# Antibody variants against a DUF2004 domain-containing protein

Target, a DUF2004 domain-containing protein from Gammaproteobacteria: MDLNKKEKALMAIKASSGTGIGECGVDLFIQHHLEELNDSDWVKAIGFKKPTNNQVLESLVFKSCWDEGLAYDFSLPHEITDYVVSVRFDESGGIEEISMEG

Starting antibody Fv, numbered sequentially along each chain: VH: QVQLVQSGAEVKKPGESLKISCKGSGYRANRLLLGWVRQKPGKGLEWVGIIIIFPLYIRYSPSFQGLVTFSADKSSSTAYLQWSSLQASDTAIYYCARLLSSYLYLAIYVWGQGTTVTVSS VL: QSVLTQPPSASGTPGQRVTISCSGGSSNIGSYGVNWYQQLPATAPKLLIYNNNKRPSGVSDRFSGSKSGTSASLAISGLQSVDEADYFCAAYDGSSRELLFGGGTKLTVL

Computed backbone of the complex, before any changes:
Amino acid sequence: MDLNKKEKALMAIKASSGTGIGECGVDLFIQHHLEELNDSDWVKAIGFKKPTNNQVLESLVFKSCWDEGLAYDFSLPHEITDYVVSVRFDESGGIEEISMEG
Amino acid sequence: QVQLVQSGAEVKKPGESLKISCKGSGYRANRLLLGWVRQKPGKGLEWVGIIIIFPLYIRYSPSFQGLVTFSADKSSSTAYLQWSSLQASDTAIYYCARLLSSYLYLAIYVWGQGTTVTVSS
Amino acid sequence: QSVLTQPPSASGTPGQRVTISCSGGSSNIGSYGVNWYQQLPATAPKLLIYNNNKRPSGVSDRFSGSKSGTSASLAISGLQSVDEADYFCAAYDGSSRELLFGGGTKLTVL
């Protein structure tokens, strides 16, 4: 795992939020979980209920690195969901893709 | 190696309904970000919109809002494009597209073979 | 209209280098990566270049892309008869929230 890539990946996820492209990734992840998780799930995950979009975004934590170090997955704390926001790097160290994955 | 297989050619009359399909397979099967592109005879490429099969997400190009409907079937990894009432101006090849998305760009990584729709009386 | 501008045609002889331009605006090419598609006669398009200058696996290094400001360029070096096709640029547009295509350039190899 490359810690520099892990930090770059999270920064890219946050930068995509509020953009039209973010609707296919992190904003979809946020909206899906705001619709599907109940108050007790949110308290378990982040410590309070009815979070704002930004509070959910800022709660994302690293889950795993896979695909020979090219993919970095982020999700909600405490295993509340199996969904992730995944960032994939190309061979030159640039970001190739950001996606919501289950 | 993602592959997209589209339903076969259609010959229709104005006013008829139609539903065409796009089934994805291959590696990254858990990524179902798809799009539709129209190409009228002898013309360029036109963006129709985005569909994610699960969780369901749909965004139409403003030019196609109200003219087409997207839907999906999660269990078969299939996306659909449909018309309630076809017009002659809908005559075109319709491509299914697998999208590669990042905060820096949106690209069509894989193209389906196309479904030719001919609407004539 | 929110359409990217390409020359309608281009030509070259075998072995030459040919460039195809693509012009847009600040909300599309100026903000987002440009992609290029090749459409051979009677076939589906295929991706040649993404994010300005990246080649997917299997695309010849004779194809290269670049971007400056709100304009992009596809270059084809060592031109071959099999390169005769339609070429389309594309970019996401943040204002309209859709993928924009250029009108296409028909490349003829003389």
């Amino acid at each position: 795992m490359d810690l520099n890539k892990k930090e770059k990946a999270l920064m890219a996820i946050k930068a995509s939020s509020g953009t039209g492209i973010g609707e296919c990734g992190v904003d979809l992840f946020i909206q899906h979980h705001l619709e599907e998780l109940n108050d007790s799930d949110w308290v378990k995950a982040i410590g309070f209920k009815k979070p704002t979009n930004n509070q959910v975004l800022e709660s994302l934590v690293f889950k795993s690195c896979w695909d020979e170090g090219l993919a970095y997955d982020f999700s909600l704390p405490h295993e509340i969901t199996d969904y992730v926001v995944s960032v994939r790097f190309d061979e030159s160290g640039g970001i190739e893709e950001i996606s919501m994955e289950g | 190696q993602v592959q997209l297989v589209q339903s076969g050619a259609e010959v229709k009359k104005p006013g008829e309904s139609l539903k065409i399909s796009c089934k994805g397979s291959g590696y990254r099967a858990n990524r179902l970000l798809l799009g539709w592109v129209r190409q009228k005879p002898g013309k360029g490429l036109e963006w129709v919109g985005i569909i994610i099969i699960f969780p369901l997400y749909i965004r139409y190009s403003p030019s196609f809002q109200g003219l087409v409907t997207f839907s999906a079937d999660k269990s078969s990894s299939t996306a659909y494009l449909q018309w309630s009432s076809l017009q002659a101006s809908d005559t075109a090849i319709y491509y299914c597209a697998r999208l590669l998305s990042s905060y820096l760009y949106l690209a069509i990584y894989v193209w389906g073979q196309g479904t030719t729709v001919t609407v004539s009386s | 209209q929110s359409v990217l501008t390409q020359p309608p045609s281009a030509s070259g002889t075998p072995g030459q280098r040919v460039t195809i331009s693509c012009s847009g605006g600040s909300s599309n090419i100026g903000s987002y990566g440009v992609n290029w598609y090749q459409q051979l006669p009677a076939t589906a398009p295929k991706l040649l270049i993404y994010n300005n200058n990246k080649r997917p696996s299997g695309v010849s290094d004779r194809f290269s892309g670049s971007k400056s400001g709100t304009s992009a360029s596809l270059a084809i070096s060592g031109l071959q008869s099999v390169d005769e096709a339609d070429y389309f640029c594309a970019a996401y547009d943040g204002s309209s929230r859709e993928l924009l295509f250029g009108g296409g350039t028909k490349l003829t190899v003389l």

All structures here are computed, so every effect on binding is a prediction rather than a measurement.

## Heavy-chain p.Arg31Ala, p.Arg59His and p.Ser102Ile

This variant, with a replacement in each heavy-chain CDR, ranks far lower than the starting design, which remains the reference. No reliable binding mode emerges. Heavy-chain Arg31 only grazes target Glu101 and Ser102 rests on target Glu97, but Arg59 forms a salt bridge with target Glu23 and a hydrogen bond to the Gly20 backbone. Histidine, shorter and mostly neutral, probably cannot replace that arginine, though the other changes may contribute.

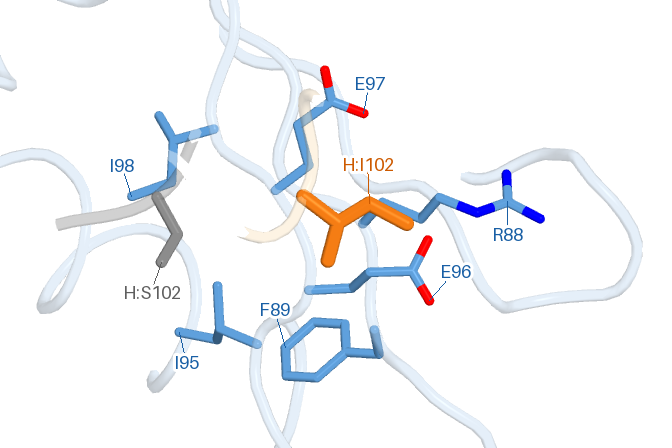
Heavy-chain p.Ser102Ile is laid onto the reference pose near target Glu96, Glu97 and Ile98, with the old side chain gray, the new one orange and target residues blue. Dashes in these pictures mark polar contacts in a single prediction; the discussion ignores those that don't recur across predictions.

## Heavy-chain p.Tyr57Gln and light-chain p.Arg97Asn

These replacements in CDR-H2 and CDR-L3 are predicted to weaken binding. Heavy-chain Gln57 still lies against target Leu28 but loses the tyrosine's hydrogen bond and packing with Glu23. Light-chain Asn97 merely brushes target Gly20 and Glu23, where arginine made a salt bridge. Both changes withdraw a partner from the same carboxylate, a plausible cause of the decline.

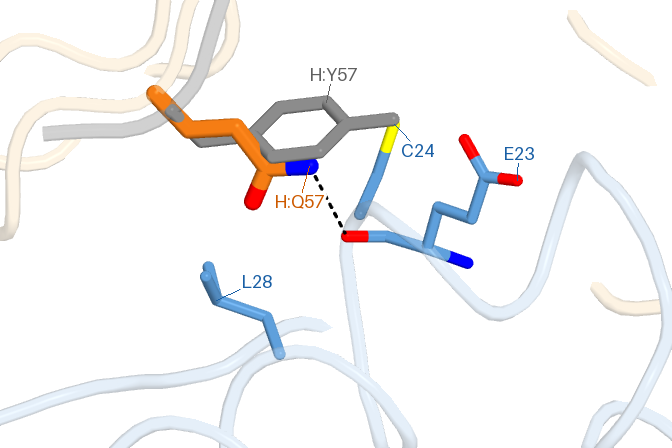
Heavy-chain p.Tyr57Gln is shown with target Glu23, Cys24 and Leu28.

## Heavy-chain p.Asn30Gln and p.Leu33Arg, light-chain p.Tyr92Ser

Changing these CDR-H1 and CDR-L3 residues is predicted to destabilize the complex severely, leaving the antibody's placement uncertain. Heavy-chain Asn30 has no stable contact to lose. Heavy-chain Leu33, however, meets target Cys24, and light-chain Tyr92 covers target Gly20 and Ile21. A long charged side chain and a small polar one probably suit this nonpolar packing poorly.

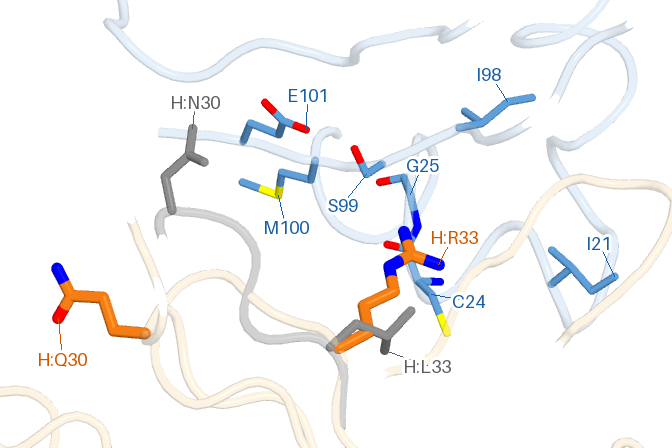
Heavy-chain p.Leu33Arg and p.Asn30Gln are superposed on the reference pose, with target residues including Ile21, Cys24 and Glu101.

## Heavy-chain p.Arg59Tyr and p.Ser102Lys, light-chain p.Tyr50Gln

The variant is predicted to bind much worse and has no dependable pose. Heavy-chain Tyr59 lacks the charge that pairs arginine with target Glu23. Lys102 might be expected to complement target Glu97, but it needs far more room in CDR-H3 than serine does. Light-chain Tyr50, a framework residue, has only a marginal contact with target Glu96 to give up.

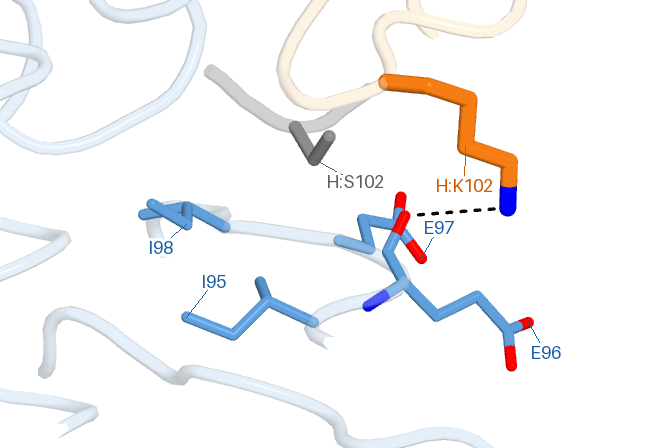
Heavy-chain p.Ser102Lys appears beside target Ile95, Glu96, Glu97 and Ile98.

## Heavy-chain p.Arg28His and light-chain p.Tyr32Glu

This pair, in CDR-H1 and CDR-L1, ranks far lower, with no convincing docked structure. Heavy-chain Arg28 makes no consistent contact in the reference, whereas light-chain Tyr32 leans on target Ile21. The likelier culprit is the glutamate, which substitutes a charge for a ring at a hydrophobic contact on an acidic target.

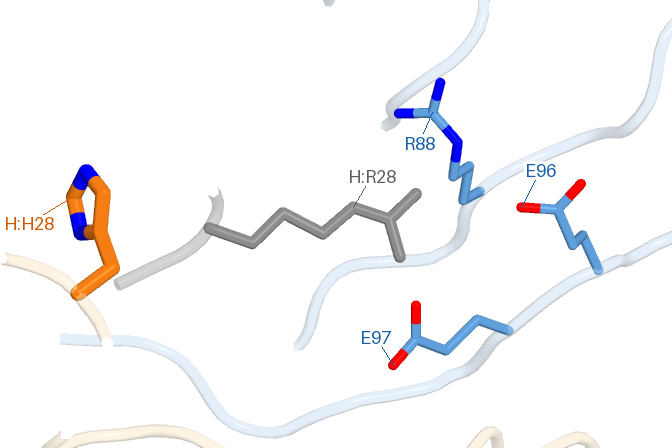
Heavy-chain p.Arg28His is overlaid on the reference pose with target Arg88, Glu96 and Glu97.

## Heavy-chain p.Tyr57Asp and p.Tyr105Ser, light-chain p.Lys54Phe

Together these replacements are predicted to destabilize the complex. Heavy-chain Asp57 abandons target Glu23 and Leu28, perhaps repelled by the glutamate. In CDR-H3, Ser105 loses the tyrosine's hydrogen bond to the target Glu96 backbone and just reaches Ile21. In CDR-L2, light-chain Phe54 settles against target Gly94, forfeiting the lysine's salt bridge to Asp90 and hydrogen bond to Ser92. New contacts elsewhere apparently do not compensate.

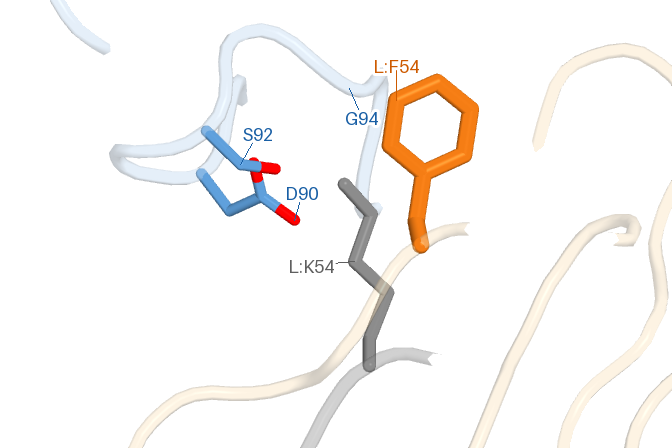
Light-chain p.Lys54Phe is shown with target Asp90, Ser92 and Gly94.

## Heavy-chain p.Leu99Ile, p.Ser102Asp and p.Tyr103Leu

Predicted binding is greatly weakened by this CDR-H3 combination, and the pose is unresolved. Heavy-chain Leu99 hardly meets target Glu97, so isoleucine has little contact to disturb. Asp102 would bring a negative charge toward that glutamate. Leu103 removes a ring that spans target Ile98 and the helical residues Ala12, Ala15 and Ser16. Repulsion and altered fit are both possible causes.

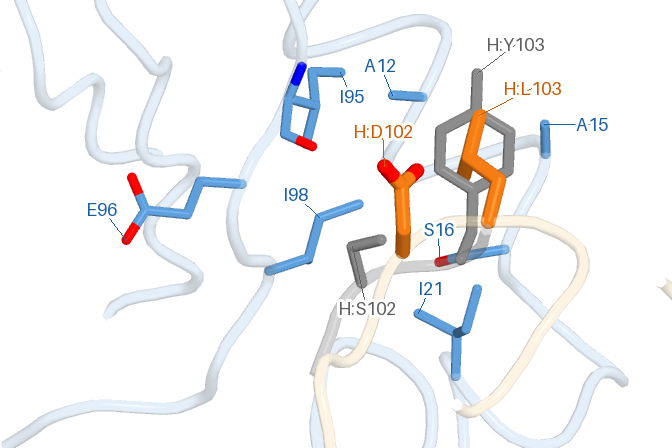
Heavy-chain p.Tyr103Leu and p.Ser102Asp are drawn with target residues including Ala12, Ser16, Glu96 and Ile98.

## Heavy-chain p.Phe54His and p.Ser101Asp

The variant is predicted to bind better and becomes the reference. In CDR-H2, His54 hydrogen-bonds to target Tyr83, against which phenylalanine only packed. In CDR-H3, Asp101 preserves the backbone-to-backbone hydrogen bond with target Ile98 and adds contact with Ile21. Heavy-chain Ser102 also gains packing on target Ile95 and Glu96, and light-chain Tyr50 bonds to target Asp90. These gains seem to outweigh lost contacts at target Cys24 and His32, but neither replacement can be credited alone.

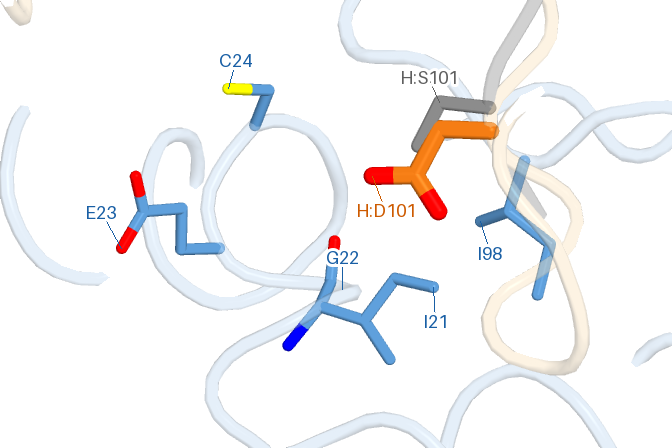
Heavy-chain p.Ser101Asp is shown with target Ile21 through Cys24 and Ile98.

## Heavy-chain p.Leu100Ile, p.Asp101Thr and p.Leu106Gln

These CDR-H3 replacements rank higher and are carried into a new reference. Heavy-chain Ile100 keeps target Glu97 but releases Glu96. Thr101 retains both the Ile21 packing and the backbone bond to target Ile98, while Gln106, like leucine, only skims Ile21. Light-chain Tyr92 gains a hydrogen bond to the target Ile21 backbone, although the recent Ser102 and Tyr50 contacts lapse. The contacts do not clearly explain the improvement; shedding a negative charge near an acidic surface may help.

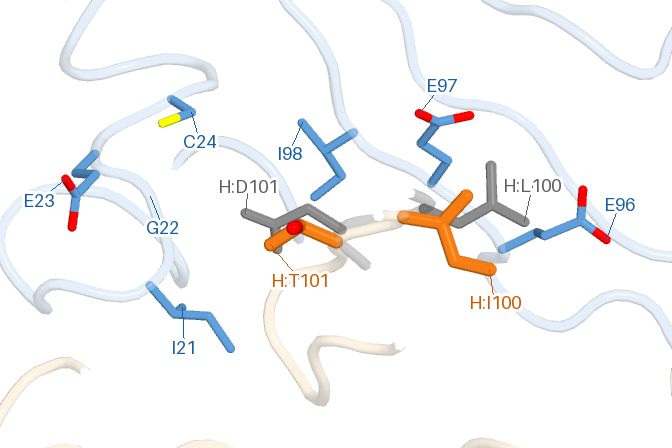
Heavy-chain p.Asp101Thr and p.Leu100Ile appear with target residues including Ile21, Glu96, Glu97 and Ile98.

## Heavy-chain p.Arg59Gln and p.Leu99Glu, light-chain p.Tyr50Val

This combination is predicted to weaken binding. Heavy-chain Gln59 scarcely reaches target Glu23, replacing arginine's packing and salt bridge. Heavy-chain Glu99 and light-chain Val50 lose their predecessors' faint contacts with target Glu97 and Glu96, respectively. The missing ion pair is the most evident explanation, though light-chain Tyr92 also loses a hydrogen bond to the target Gly20 backbone.

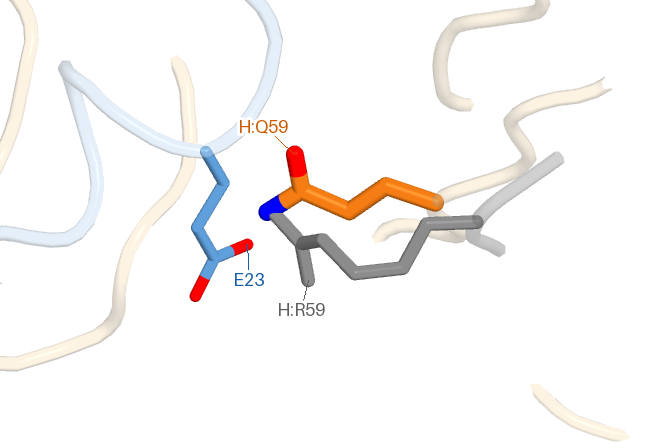
Heavy-chain p.Arg59Gln is shown beside target Glu23.

## Heavy-chain p.Pro55Lys, p.Thr101Ile and p.Tyr105Asn

The variant ranks far lower and cannot be placed reliably. Heavy-chain Pro55 rests on target Tyr83 and probably constrains CDR-H2, as a flexible lysine would not. Ile101 could in principle keep the backbone bond to target Ile98, but is bulkier than threonine and lacks its hydroxyl. Asn105 is probably too short to reproduce the tyrosine's bond to the target Glu96 backbone.

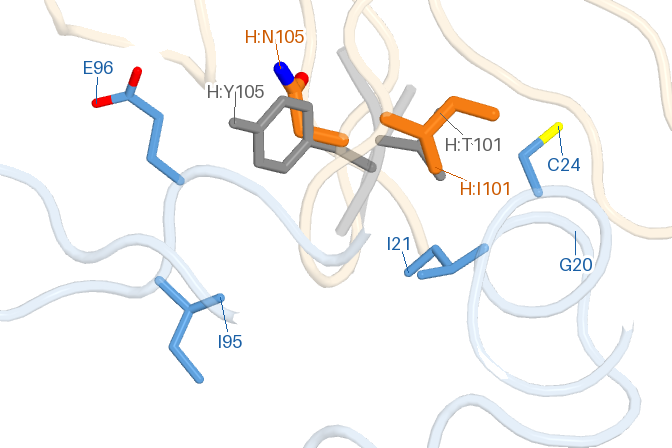
Heavy-chain p.Thr101Ile and p.Tyr105Asn are drawn with target Gly20, Ile21, Cys24, Ile95 and Glu96.

## Heavy-chain p.Tyr57Ala, p.Ser102Lys and p.Tyr105Leu

Severe destabilization of the complex is predicted, again without a trustworthy pose. Heavy-chain Ala57 removes a side chain that bonds to target Glu23 and covers Cys24 and Leu28. Leu105 has no hydroxyl to offer the target Glu96 backbone. Ser102 lies within light contact of target Ile21 and Ile95 through Ile98, suggesting a space too confined for lysine.

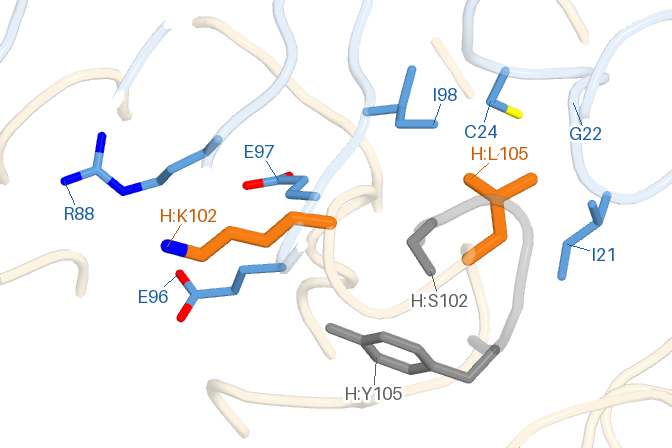
Heavy-chain p.Ser102Lys and p.Tyr105Leu are laid onto the reference pose, with target residues including Ile21, Glu96 and Glu97.

## Heavy-chain p.Leu33Gly, p.Pro55Gly and p.Leu104Tyr

This variant is predicted to bind far worse. The glycines lose the packing of heavy-chain Leu33 on target Cys24 and Pro55 on target Tyr83, and may loosen their loops. In CDR-H3, Tyr104 meets target Ile95, whereas leucine only brushed Ile21. The interface rearranges: heavy-chain Arg59 loses its salt bridge to target Glu23, and heavy-chain Arg28 approaches the like-charged target Arg88.

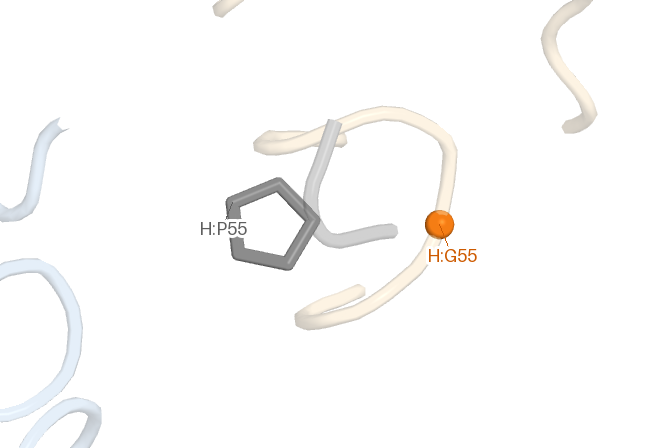
Heavy-chain p.Pro55Gly is shown with the reference laid onto the variant's pose, and no target residue is near enough to draw.

## Heavy-chain p.Arg28Ser and p.Tyr103Asn

The pair ranks about level with the reference, which is retained. Heavy-chain Ser28 gives up the salt bridge that arginine now makes with target Glu101. Asn103 loses target Ala15 but still fits against Ala12, Ser16 and Ile98, while heavy-chain His54 and Pro55 gain packing on target Tyr83 and Leu28. Neither that salt bridge nor an aromatic ring at 103 appears essential.

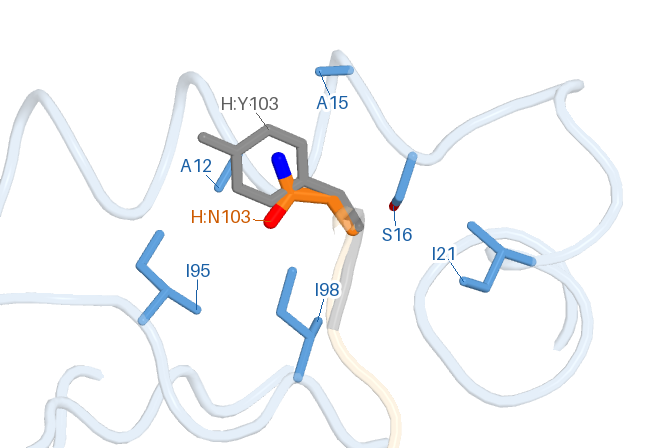
Heavy-chain p.Tyr103Asn appears with target residues including Ala12, Ala15, Ser16 and Ile98.

## Heavy-chain p.Asn30His, p.Ile50Lys and p.Ile52Val

These replacements are predicted to strengthen binding, and the variant becomes the reference. In CDR-H2, Lys50 packs against target Glu23 and Cys24, which isoleucine only grazed, and forms a salt bridge with Glu23. Val52 keeps target Cys24 and adds Leu28, while neighboring Pro55 gains target Leu28 and His32. His30, like asparagine, makes no lasting contact. Charge pairing and closer packing plausibly share the benefit.

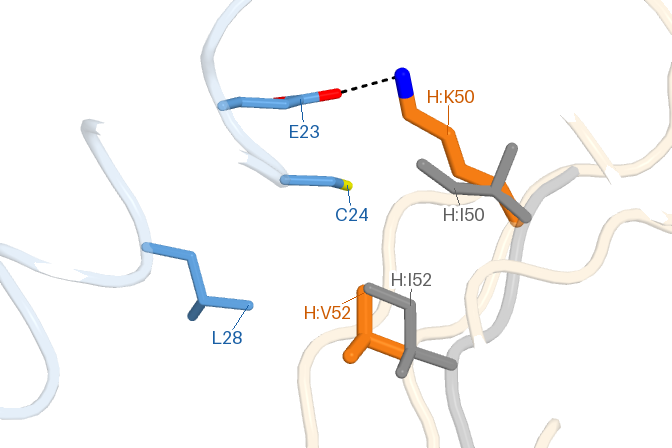
Heavy-chain p.Ile50Lys and p.Ile52Val are shown with target Glu23, Cys24 and Leu28.

## Heavy-chain p.Arg28Ser and p.Arg59Lys

Predicted binding is essentially unchanged, so the reference stands. Heavy-chain Ser28 loses arginine's packing on target Trp66 and salt bridge to Glu101, but also escapes its proximity to target Arg88; the effects may cancel. Lys59 maintains the salt bridge to target Glu23, although light-chain Arg97 loses its own. Positive charge at heavy-chain 59 seems to matter more than which residue supplies it.

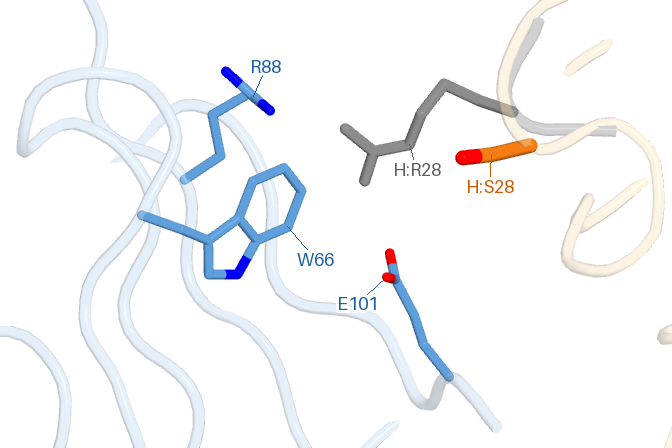
Heavy-chain p.Arg28Ser is shown with target Trp66, Arg88 and Glu101.

## Heavy-chain p.Tyr103Gln and p.Tyr105Arg

Replacing both CDR-H3 tyrosines gives a variant that ranks far lower and has no credible pose. At stake are the packing of Tyr103 between the target helix and Ile98, and the bond from Tyr105 to the target Glu96 backbone. Since asparagine is tolerated at 103, Arg105 is the stronger suspect, though glutamine may fit differently.

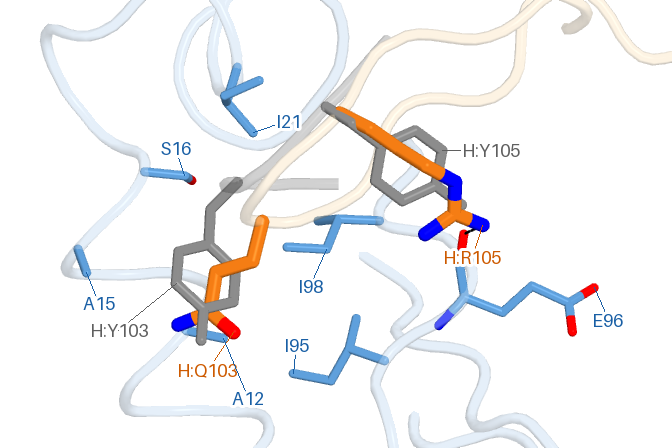
Heavy-chain p.Tyr103Gln and p.Tyr105Arg are drawn with target residues including Ala12, Ser16, Glu96 and Ile98.

## What the predictions favor

The best design ranks far higher than the start and has a confidently modeled interface. It carries heavy-chain p.Asn30His, p.Ile50Lys, p.Ile52Val, p.Phe54His, p.Leu100Ile, p.Ser101Thr and p.Leu106Gln, with the light chain unchanged.

Its sequence: VH: QVQLVQSGAEVKKPGESLKISCKGSGYRAHRLLLGWVRQKPGKGLEWVGKIVIHPLYIRYSPSFQGLVTFSADKSSSTAYLQWSSLQASDTAIYYCARLITSYLYQAIYVWGQGTTVTVSS VL: QSVLTQPPSASGTPGQRVTISCSGGSSNIGSYGVNWYQQLPATAPKLLIYNNNKRPSGVSDRFSGSKSGTSASLAISGLQSVDEADYFCAAYDGSSRELLFGGGTKLTVL

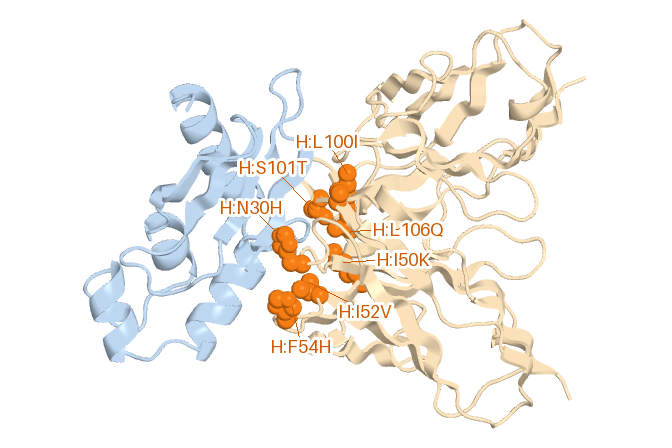
The whole final complex shows the target in pale blue, the antibody in pale orange and side chains that differ from the start as orange spheres.

Because replacements come in groups, individual preferences remain inferences. The predictions favor surrounding target Glu23 with positive side chains, at heavy-chain 50 and 59 and light-chain 97, supported by a hydrogen bond from heavy-chain Tyr57. The adjoining target surface of Cys24, Leu28, His32 and Tyr83 suits nonpolar packing from heavy-chain Leu33, Val52 and Pro55. Light-chain Tyr32 and Tyr92 cover target Ile21, and light-chain Lys54 pairs with target Asp90.

Along the target strand from Glu96 to Ile98, the models favor a compact polar residue at heavy-chain 101 that keeps the backbone bond, serine at 102 and tyrosine at 105. Heavy-chain 28 tolerates serine, and 103 accepts asparagine, although variants with leucine or glutamine there rank far lower. The changes to avoid are those that recur in lower-ranking variants: enlarging heavy-chain Ser102, neutralizing Arg59, and replacing Leu33, Pro55, Tyr57 or Tyr105.